# Substitutions in an antibody against a bacterial acylphosphatase

The target was an acylphosphatase from Lactobacillaceae, a small enzyme that hydrolyzes acyl phosphates.

Target sequence: MITNEIIVHGLVQGVGFRFMTKLVADQLHVFGTVENLANGDVRIVAQADSETMTHFLTKIKASPSPSGHVETMQVRELTDVQPLHSFRVTG

Starting antibody Fv: VH: EVKLEESGGGLVQPGGSMKLSCVASGFDFSKYFMNWVRQSPEKGLEWVAEIRTKLQNYGTHYAESVKGRFTISRDDSKSSVYLQMNNLRPEDTGIYYCTRQEDDLLLYWGQGTLVTVSA VL: DIVLTQSPASLAVSLGQRATISCRASESVEFGGFNLLNWFQQKPGQPPKLLIYSAKYLLSGVPARFSGSGSGTDFSLNIHPMEEDDIAMYFCQQVLKFPPTFGGGTKLEIK

A model of the two together, with the target as the first chain:
Amino acid sequence: MITNEIIVHGLVQGVGFRFMTKLVADQLHVFGTVENLANGDVRIVAQADSETMTHFLTKIKASPSPSGHVETMQVRELTDVQPLHSFRVTG
Amino acid sequence: EVKLEESGGGLVQPGGSMKLSCVASGFDFSKYFMNWVRQSPEKGLEWVAEIRTKLQNYGTHYAESVKGRFTISRDDSKSSVYLQMNNLRPEDTGIYYCTRQEDDLLLYWGQGTLVTVSA
Amino acid sequence: DIVLTQSPASLAVSLGQRATISCRASESVEFGGFNLLNWFQQKPGQPPKLLIYSAKYLLSGVPARFSGSGSGTDFSLNIHPMEEDDIAMYFCQQVLKFPPTFGGGTKLEIK
Repeated sequence: MITNEIIVHGLVQGVGFRFMTKLVADQLHVFGTVENLANGDVRIVAQADSETMTHFLTKIKASPSPSGHVETMQVRELTDVQPLHSFRVTG
Repeated sequence: EVKLEESGGGLVQPGGSMKLSCVASGFDFSKYFMNWVRQSPEKGLEWVAEIRTKLQNYGTHYAESVKGRFTISRDDSKSSVYLQMNNLRPEDTGIYYCTRQEDDLLLYWGQGTLVTVSA
Repeated sequence: DIVLTQSPASLAVSLGQRATISCRASESVEFGGFNLLNWFQQKPGQPPKLLIYSAKYLLSGVPARFSGSGSGTDFSLNIHPMEEDDIAMYFCQQVLKFPPTFGGGTKLEIK
């Protein structure tokens, strides 16, 4: 199980990005959170096995919403994260 | 409570102009895309225009049927969105709703304001 | 533009029975394994109210007697059991391609 923080930059707020991210996460059984940041970016915390994480990141990079566009995506592994059991939109 | 209240509708002759207003309350207006949707017996529900937030440079989009004639704008300090309608046609007749967009979902709608374009 | 065709235009259903409303899209509304088709209810004198998003997901607070199904171009809204509170107009909407478009509506009545 890997836990990553993903900072997504682009046309990603107000375009259904968080909503579709949750749907993709639930479909793939990825646990975590997604929230809008004040600077216009979206922050995702995702927990999954390595193979599932790769698939999830590919879906996010391509934008889960047809109205969205991902310019950059910064991925950082988090440590000391407890096991998660759901995916939620938090902000 | 989220509230949206439209105003400014009425009777206008073809070729005339009218400006609709929508005042929002109960939420942080500046963080949401806003839309106008109209409804008529002949054409049903039609999306008209969208205005985005400051973070998206107040970007605007229009239905092809109104492009060049209608202008959507917002004033975040007044929690208000506007629709300037010029060169009005009989087919613009309908109830105009102000809506708050939530992740491509139109969850909150005002009561609507009636626009009648008739000679 | 994606054209949504609803059928029937009007439907009368006895209390407790099943109401089925169809929506057909002129092209697929599928994106990333999800169907970007919504259902709205509009009661007389009121604005439309969202019931179902992405073809089958009920908005919070919507009664479980409502359900959505379908994929690609063919979709259905089901109400079972039919109740008096469900008398309304129902509209489908696609949000896959700009501009977002609505179906022509279906009037649902008690038989």

The site combined a glycine-rich loop (Gly10 to Gly16), a largely hydrophobic helix face (Phe19, Met20, Leu23, Val24) and a serine- and proline-rich loop (Ser63 to Ser67). Initially, the heavy chain lay mainly over the glycine-rich loop, while the light chain covered the other two regions.

Antibody residues are marked heavy or light and numbered sequentially along each chain. All structures and binding outcomes here came from computation rather than measurement.

## 1. Heavy Phe33→Leu

Heavy Phe33→Leu was expected to reduce affinity. This CDR-H1 phenylalanine had rested against target Gly14, and with leucine the complex could not be modelled reliably. Glycine leaves its backbone exposed, which a flat ring may cover better than a branched side chain. The starting antibody remained the parent sequence.

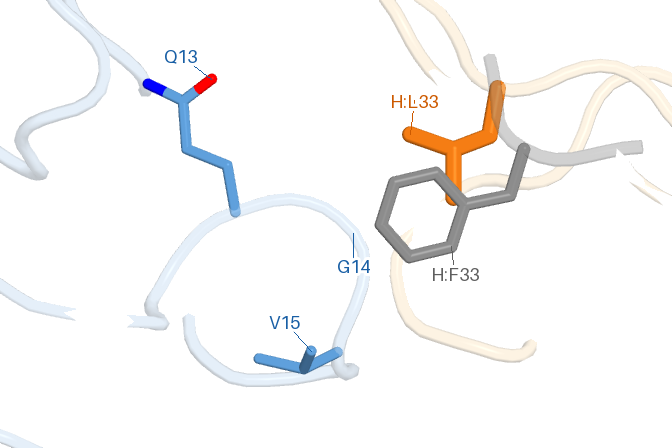
Heavy Phe33→Leu, with the old side chain gray, the new one orange, and target Gln13, Gly14 and Val15 blue. Throughout, dashed lines are the polar contacts of just the one model drawn; the discussion ignores those that don't recur across predictions.

## 2. Heavy Phe33→Gln

With heavy Phe33→Gln, predicted affinity fell sharply. Again, no dependable binding arrangement emerged. Glutamine gives up hydrophobicity as well as the ring over target Gly14, which may explain why it fared worse than leucine. Phenylalanine stayed.

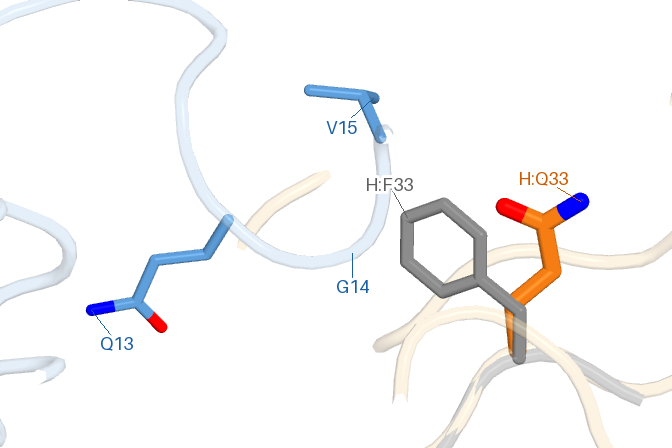
Heavy Phe33→Gln, overlaid on the parent's pose beside target Gln13 to Val15.

## 3. Light Phe31→Tyr

Light Phe31→Tyr was computed to be favorable. The CDR-L1 ring still lay along target Pro64, Ser65 and Pro66, and it gained a hydrogen bond to the Ser63 backbone. The hydroxyl probably added a polar anchor at no cost in packing. Elsewhere, the light Gly32 backbone bonded to target Lys59, and light Tyr53 reached target Leu23. This design became the parent sequence.

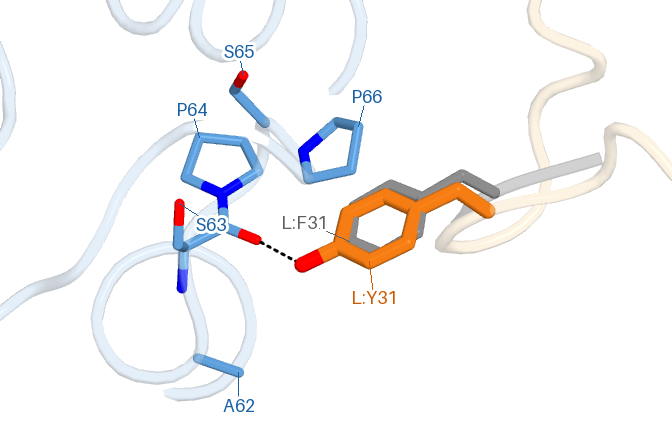
Light Phe31→Tyr beside target Ala62 to Pro66.

## 4. Heavy Leu55→Val and Asp103→Gln, light Phe34→Leu

A design combining heavy Leu55→Val, heavy Asp103→Gln and light Phe34→Leu was predicted to bind much more weakly and was dropped. In the parent, heavy Leu55 grazed target Gln13 and Gly40, heavy Asp103 met target Gly14, and light Phe34 spanned target Met20, Leu23, Val24 and Gln27. Shrinking that broad helix contact was one plausible cost, but the variant's placement was too uncertain to identify a cause.

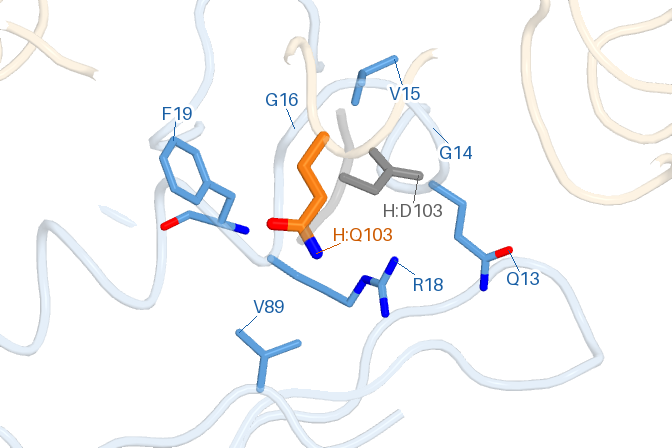
Heavy Asp103→Gln near target Gln13 to Gly16, Arg18 and Phe19.

## 5. Heavy Leu55→Ala

The predicted effect of heavy Leu55→Ala was negative. In CDR-H2, alanine kept a faint contact with target Gly40 but no longer reached Gln13. Heavy Glu102 gained a salt bridge to target Arg18, while light Gly32 lost its bond to target Lys59. These mixed changes did not clearly explain the result, and the parent sequence stood.

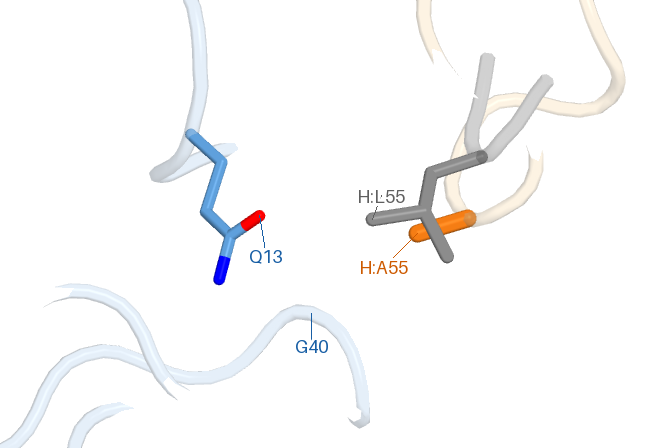
Heavy Leu55→Ala with target Gln13 and Gly40.

## 6. Heavy Leu105→Asn, light Tyr31→Pro and Tyr53→His

Together, heavy Leu105→Asn, light Tyr31→Pro and light Tyr53→His were computed to be strongly unfavorable, and none was kept. Heavy Leu105 and light Tyr53 had both touched target Phe19, so more polar replacements probably suited it poorly. Proline also lacks the aromatic ring and hydroxyl with which light Tyr31 held the proline-rich loop. Without a trustworthy model, these explanations remained tentative.

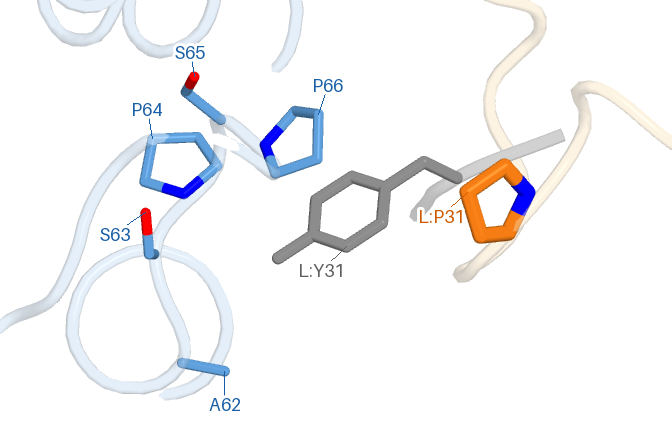
Light Tyr31→Pro, superimposed on the parent's pose beside target Ala62 to Pro66.

## 7. Heavy Gln56→Tyr, light Leu96→Lys and Phe98→Lys

Heavy Gln56→Tyr, light Leu96→Lys and light Phe98→Lys were jointly expected to enhance affinity. Where glutamine had simply leaned on target Leu11, tyrosine covered Leu11 and Gln13 and hydrogen-bonded to the backbone of Gly10, Val12 and Gln13. In CDR-L3, light Lys96 touched target Pro66 more faintly than leucine had, and light Lys98 newly brushed target Ser67. The tyrosine's fit to exposed backbone was suggestive, though its contribution was not isolated. All three entered the parent sequence.

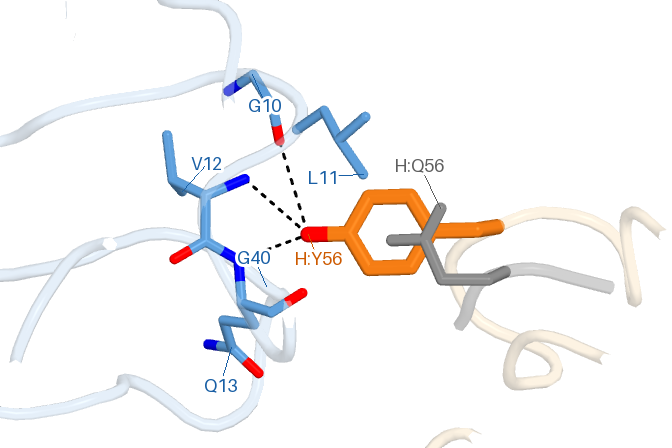
Heavy Gln56→Tyr among target Gly10 to Gln13 and Gly40.

## 8. Heavy Leu55→Val, light Tyr31→Glu

Pairing heavy Leu55→Val with light Tyr31→Glu made predicted affinity fall steeply. Heavy Leu55 had contacted target Gly40, while light Tyr31 covered target Pro64 to Pro66 and bonded to the Ala62 and Ser63 backbone. Charged glutamate can neither stack on proline nor donate a hydrogen bond, a plausible liability, although valine may also have contributed. The design yielded no reliable structure and was discarded.

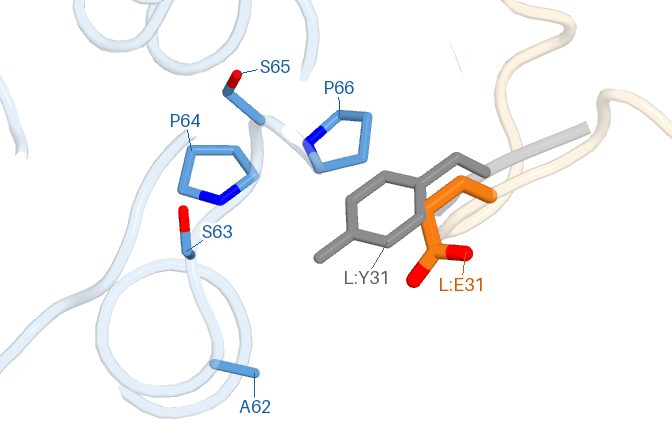
Light Tyr31→Glu next to target Ala62 to Pro66.

## 9. Light Phe34→Tyr

The light Phe34→Tyr design was predicted to bind more weakly. Tyrosine stayed against target Met20 and Leu23 and bonded to the Leu23 backbone, but lost Val24 and Gln27. On this hydrophobic helix face, the hydrogen bond apparently did not repay the lost packing, so phenylalanine was retained.

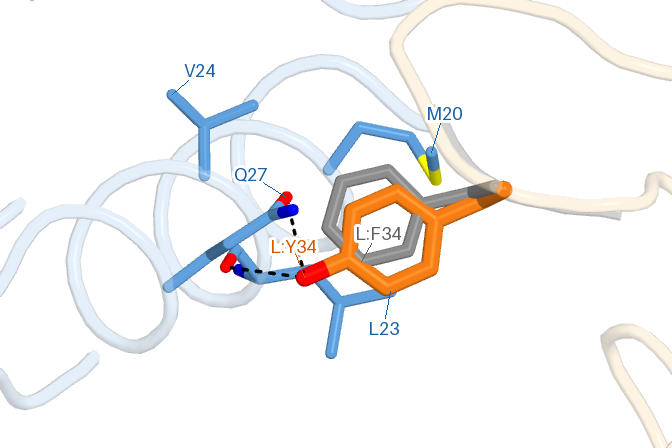
Light Phe34→Tyr against target Met20, Leu23, Val24 and Gln27.

## 10. Heavy Gln101→Lys and Asp104→Ile

For heavy Gln101→Lys with heavy Asp104→Ile, both in CDR-H3, the predicted effect was positive. Lysine only skimmed target Gly14, whose backbone glutamine had hydrogen-bonded. Aspartate had touched target Val15 and bonded to Ser65 and Ser67, whereas isoleucine settled against Phe19. Replacing an interfacial charge with hydrophobic packing may have outweighed the lost bonds, but neither substitution was tested alone. Both joined the parent sequence.

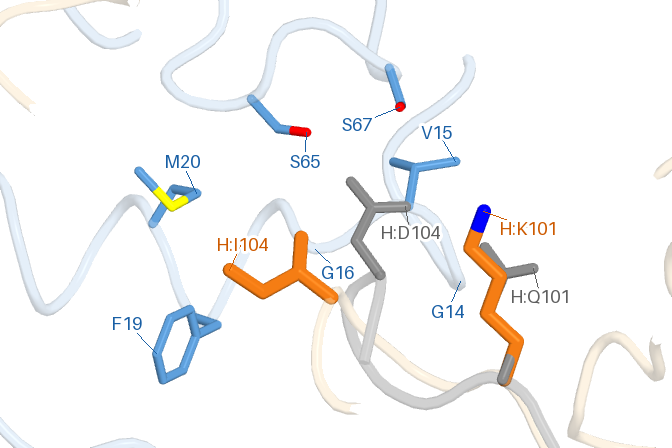
Heavy Asp104→Ile and Gln101→Lys with target Gly14, Val15, Phe19, Ser65 and Ser67.

## 11. Light Leu36→Asn and Tyr53→Trp

Light Leu36→Asn plus light Tyr53→Trp was expected to reduce affinity greatly. Leucine had bridged target Met20 and Pro66, but asparagine reached only Pro66. Tryptophan kept target Phe19 and added Leu23, while heavy Ile104 lost its hold on Phe19. An amide in a nonpolar spot, crowding by the larger ring, or both could have been responsible. Neither was adopted.

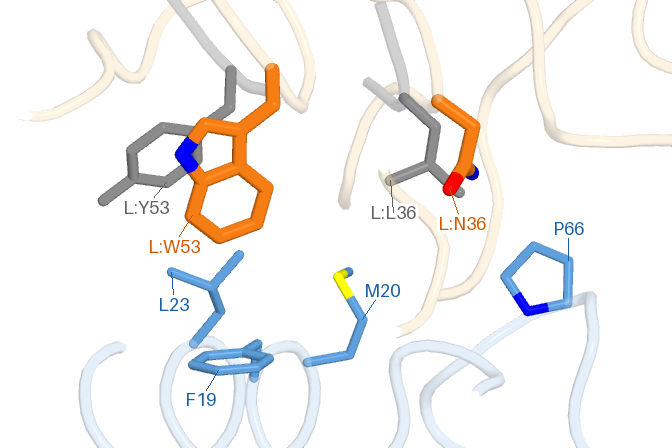
Light Tyr53→Trp and Leu36→Asn with target Phe19, Met20, Leu23 and Pro66.

## 12. Heavy Tyr56→Gln, light Tyr31→Phe and Lys98→Gln

The combination of heavy Tyr56→Gln, light Tyr31→Phe and light Lys98→Gln was computed to be unfavorable. Heavy Gln56 lacked the bonds to the target Gly10 and Gln13 backbone and scarcely met the loop. Light Phe31 kept its packing without the bonds to target Ala62 and Ser63, and light Gln98 lost a marginal contact with target Ser67. This was consistent with the tyrosines acting as anchors, and the parent sequence was unchanged.

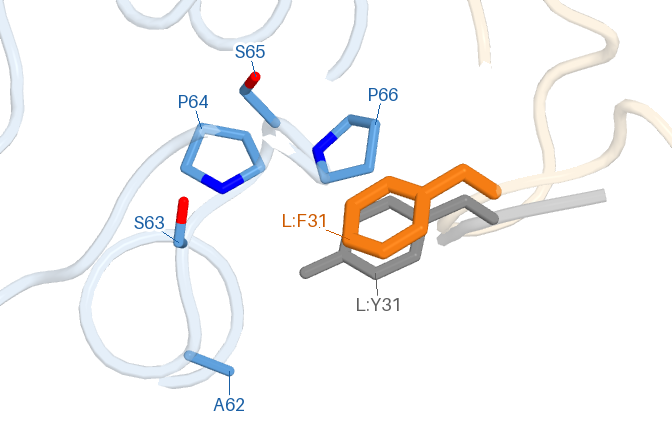
Light Tyr31→Phe alongside target Ala62 to Pro66.

## 13. Light Lys96→Leu

On reverting light Lys96→Leu, predicted affinity fell. Leucine restored fuller contact with target Pro66, yet heavy Ile104 parted from target Phe19. Local packing therefore did not explain the preference for lysine, whose benefit may have been indirect. Lysine stayed.

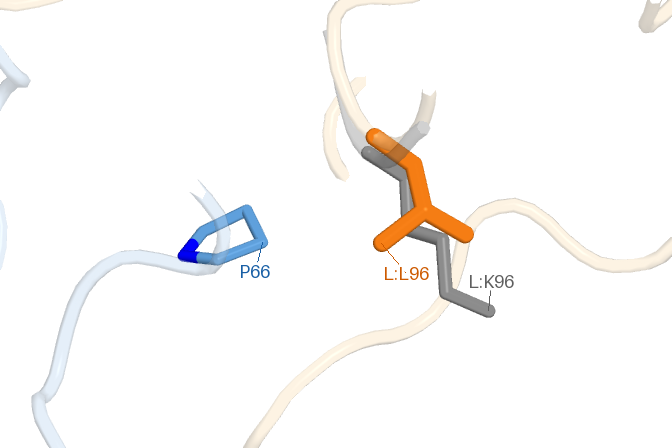
Light Lys96→Leu beside target Pro66.

## 14. Light Phe34→Met, Leu36→Val and Tyr53→Phe

Light Phe34→Met, Leu36→Val and Tyr53→Phe together had a negative predicted effect. Methionine retained target Met20, Leu23 and Val24 but missed Gln27. Valine still bridged target Met20 and Pro66, and phenylalanine still met Phe19. Such similar contacts explained little, though the smaller side chains may have fitted less snugly. The design was set aside.

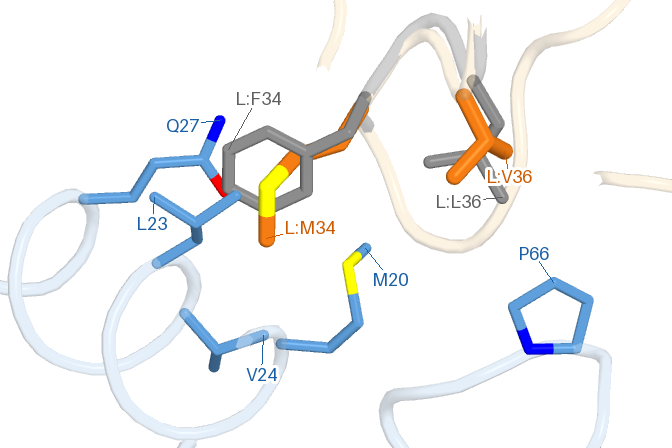
Light Phe34→Met and Leu36→Val with target Met20, Leu23, Val24, Gln27 and Pro66.

## 15. Heavy Lys31→Gln and Leu55→Ala, light Gly32→Asn

With heavy Lys31→Gln, heavy Leu55→Ala and light Gly32→Asn, the antibody was predicted to bind more tightly and became the parent sequence. Heavy Gln31 newly grazed target Ala38, and heavy Ala55 sat against target Asn39 in place of leucine's glancing contacts. Light Asn32 traded a backbone bond to target Lys59 for faint contacts nearby.

Elsewhere, heavy Tyr56 gained packing and a backbone bond at target Gly40, and heavy Phe33 reached target Gln13, although some contacts disappeared, including that of heavy Ile104 with target Phe19. Alanine may have made room for the neighboring tyrosine, which was absent when alanine was tried alone in design 5. The accompanying substitutions could equally have mattered.

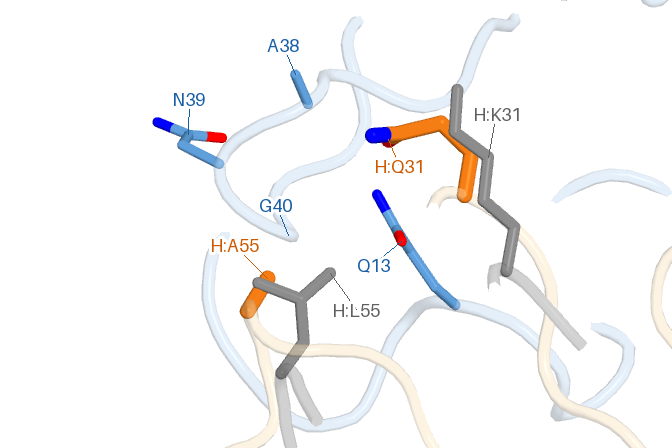
Heavy Leu55→Ala and Lys31→Gln near target Gln13, Ala38, Asn39 and Gly40.

## 16. Light Tyr31→Asn and Phe34→Thr

Light Tyr31→Asn with light Phe34→Thr was expected to reduce affinity substantially. Asparagine bonded to the backbone of target Pro64 instead of Ser63, but its packing shrank to Pro66. Threonine kept target Met20 and Leu23 and lost Gln27. Small polar side chains probably covered too little of these surfaces, and neither was carried forward.

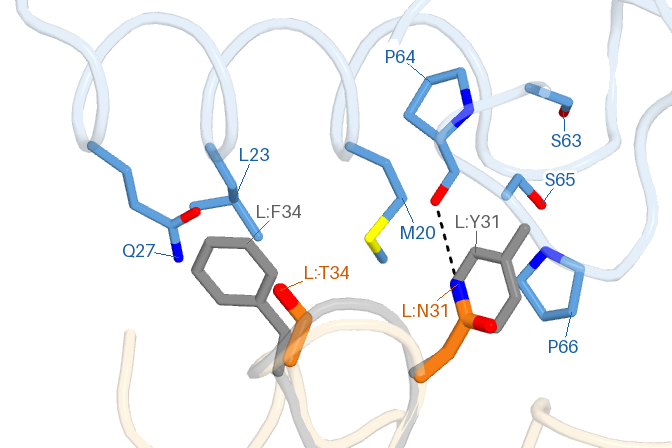
Light Tyr31→Asn and Phe34→Thr with target Met20, Leu23, Gln27 and Ser63 to Pro66.

## What the target wants from a binder

Design 15 was the best overall, with predicted affinity far above that of the starting antibody. It carried heavy Gln31, Ala55, Tyr56, Lys101 and Ile104, plus light Tyr31, Asn32, Lys96 and Lys98.

Final sequence: VH: EVKLEESGGGLVQPGGSMKLSCVASGFDFSQYFMNWVRQSPEKGLEWVAEIRTKAYNYGTHYAESVKGRFTISRDDSKSSVYLQMNNLRPEDTGIYYCTRKEDILLLYWGQGTLVTVSA VL: DIVLTQSPASLAVSLGQRATISCRASESVEYNGFNLLNWFQQKPGQPPKLLIYSAKYLLSGVPARFSGSGSGTDFSLNIHPMEEDDIAMYFCQQVKKKPPTFGGGTKLEIK

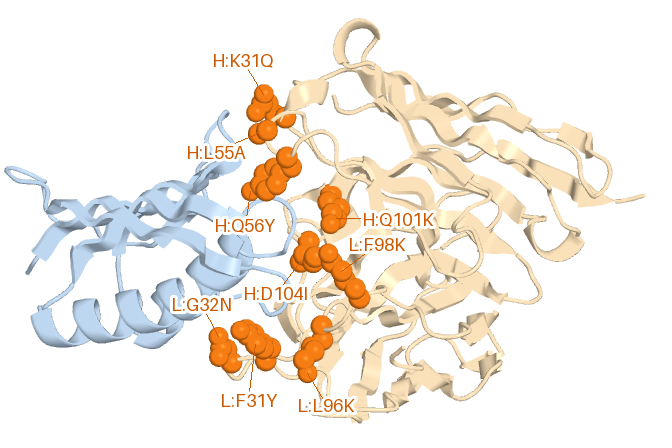
The final complex, with the target pale blue, the antibody pale orange and side chains differing from the start as orange spheres.

On the target's loops, the predictions favored aromatic rings: heavy Phe33 over target Gln13 and Gly14, and tyrosines at heavy 56 and light 31 that combined packing with backbone hydrogen bonds. On the helix they favored hydrophobic coverage, with light Phe34 across target Met20, Leu23 and Gln27, light Leu36 between Met20 and Pro66, and light Tyr53 on Phe19.

In the final model's CDR-H3, heavy Asp103 bonded to the target backbone from Val15 to Phe19, plausibly because a carboxylate suits the amides at a helix's start. Heavy Glu102 paired with target Arg18, heavy Lys101 bonded to target Gly14, and heavy Ile104 covered target Val15 and Gly16. Lysine was preferred to leucine at light 96, while alanine at heavy 55 was favored only in combination.

The predictions disfavored designs that replaced the interface rings with smaller or charged side chains, or that added polarity against the helix face, even when a new hydrogen bond formed.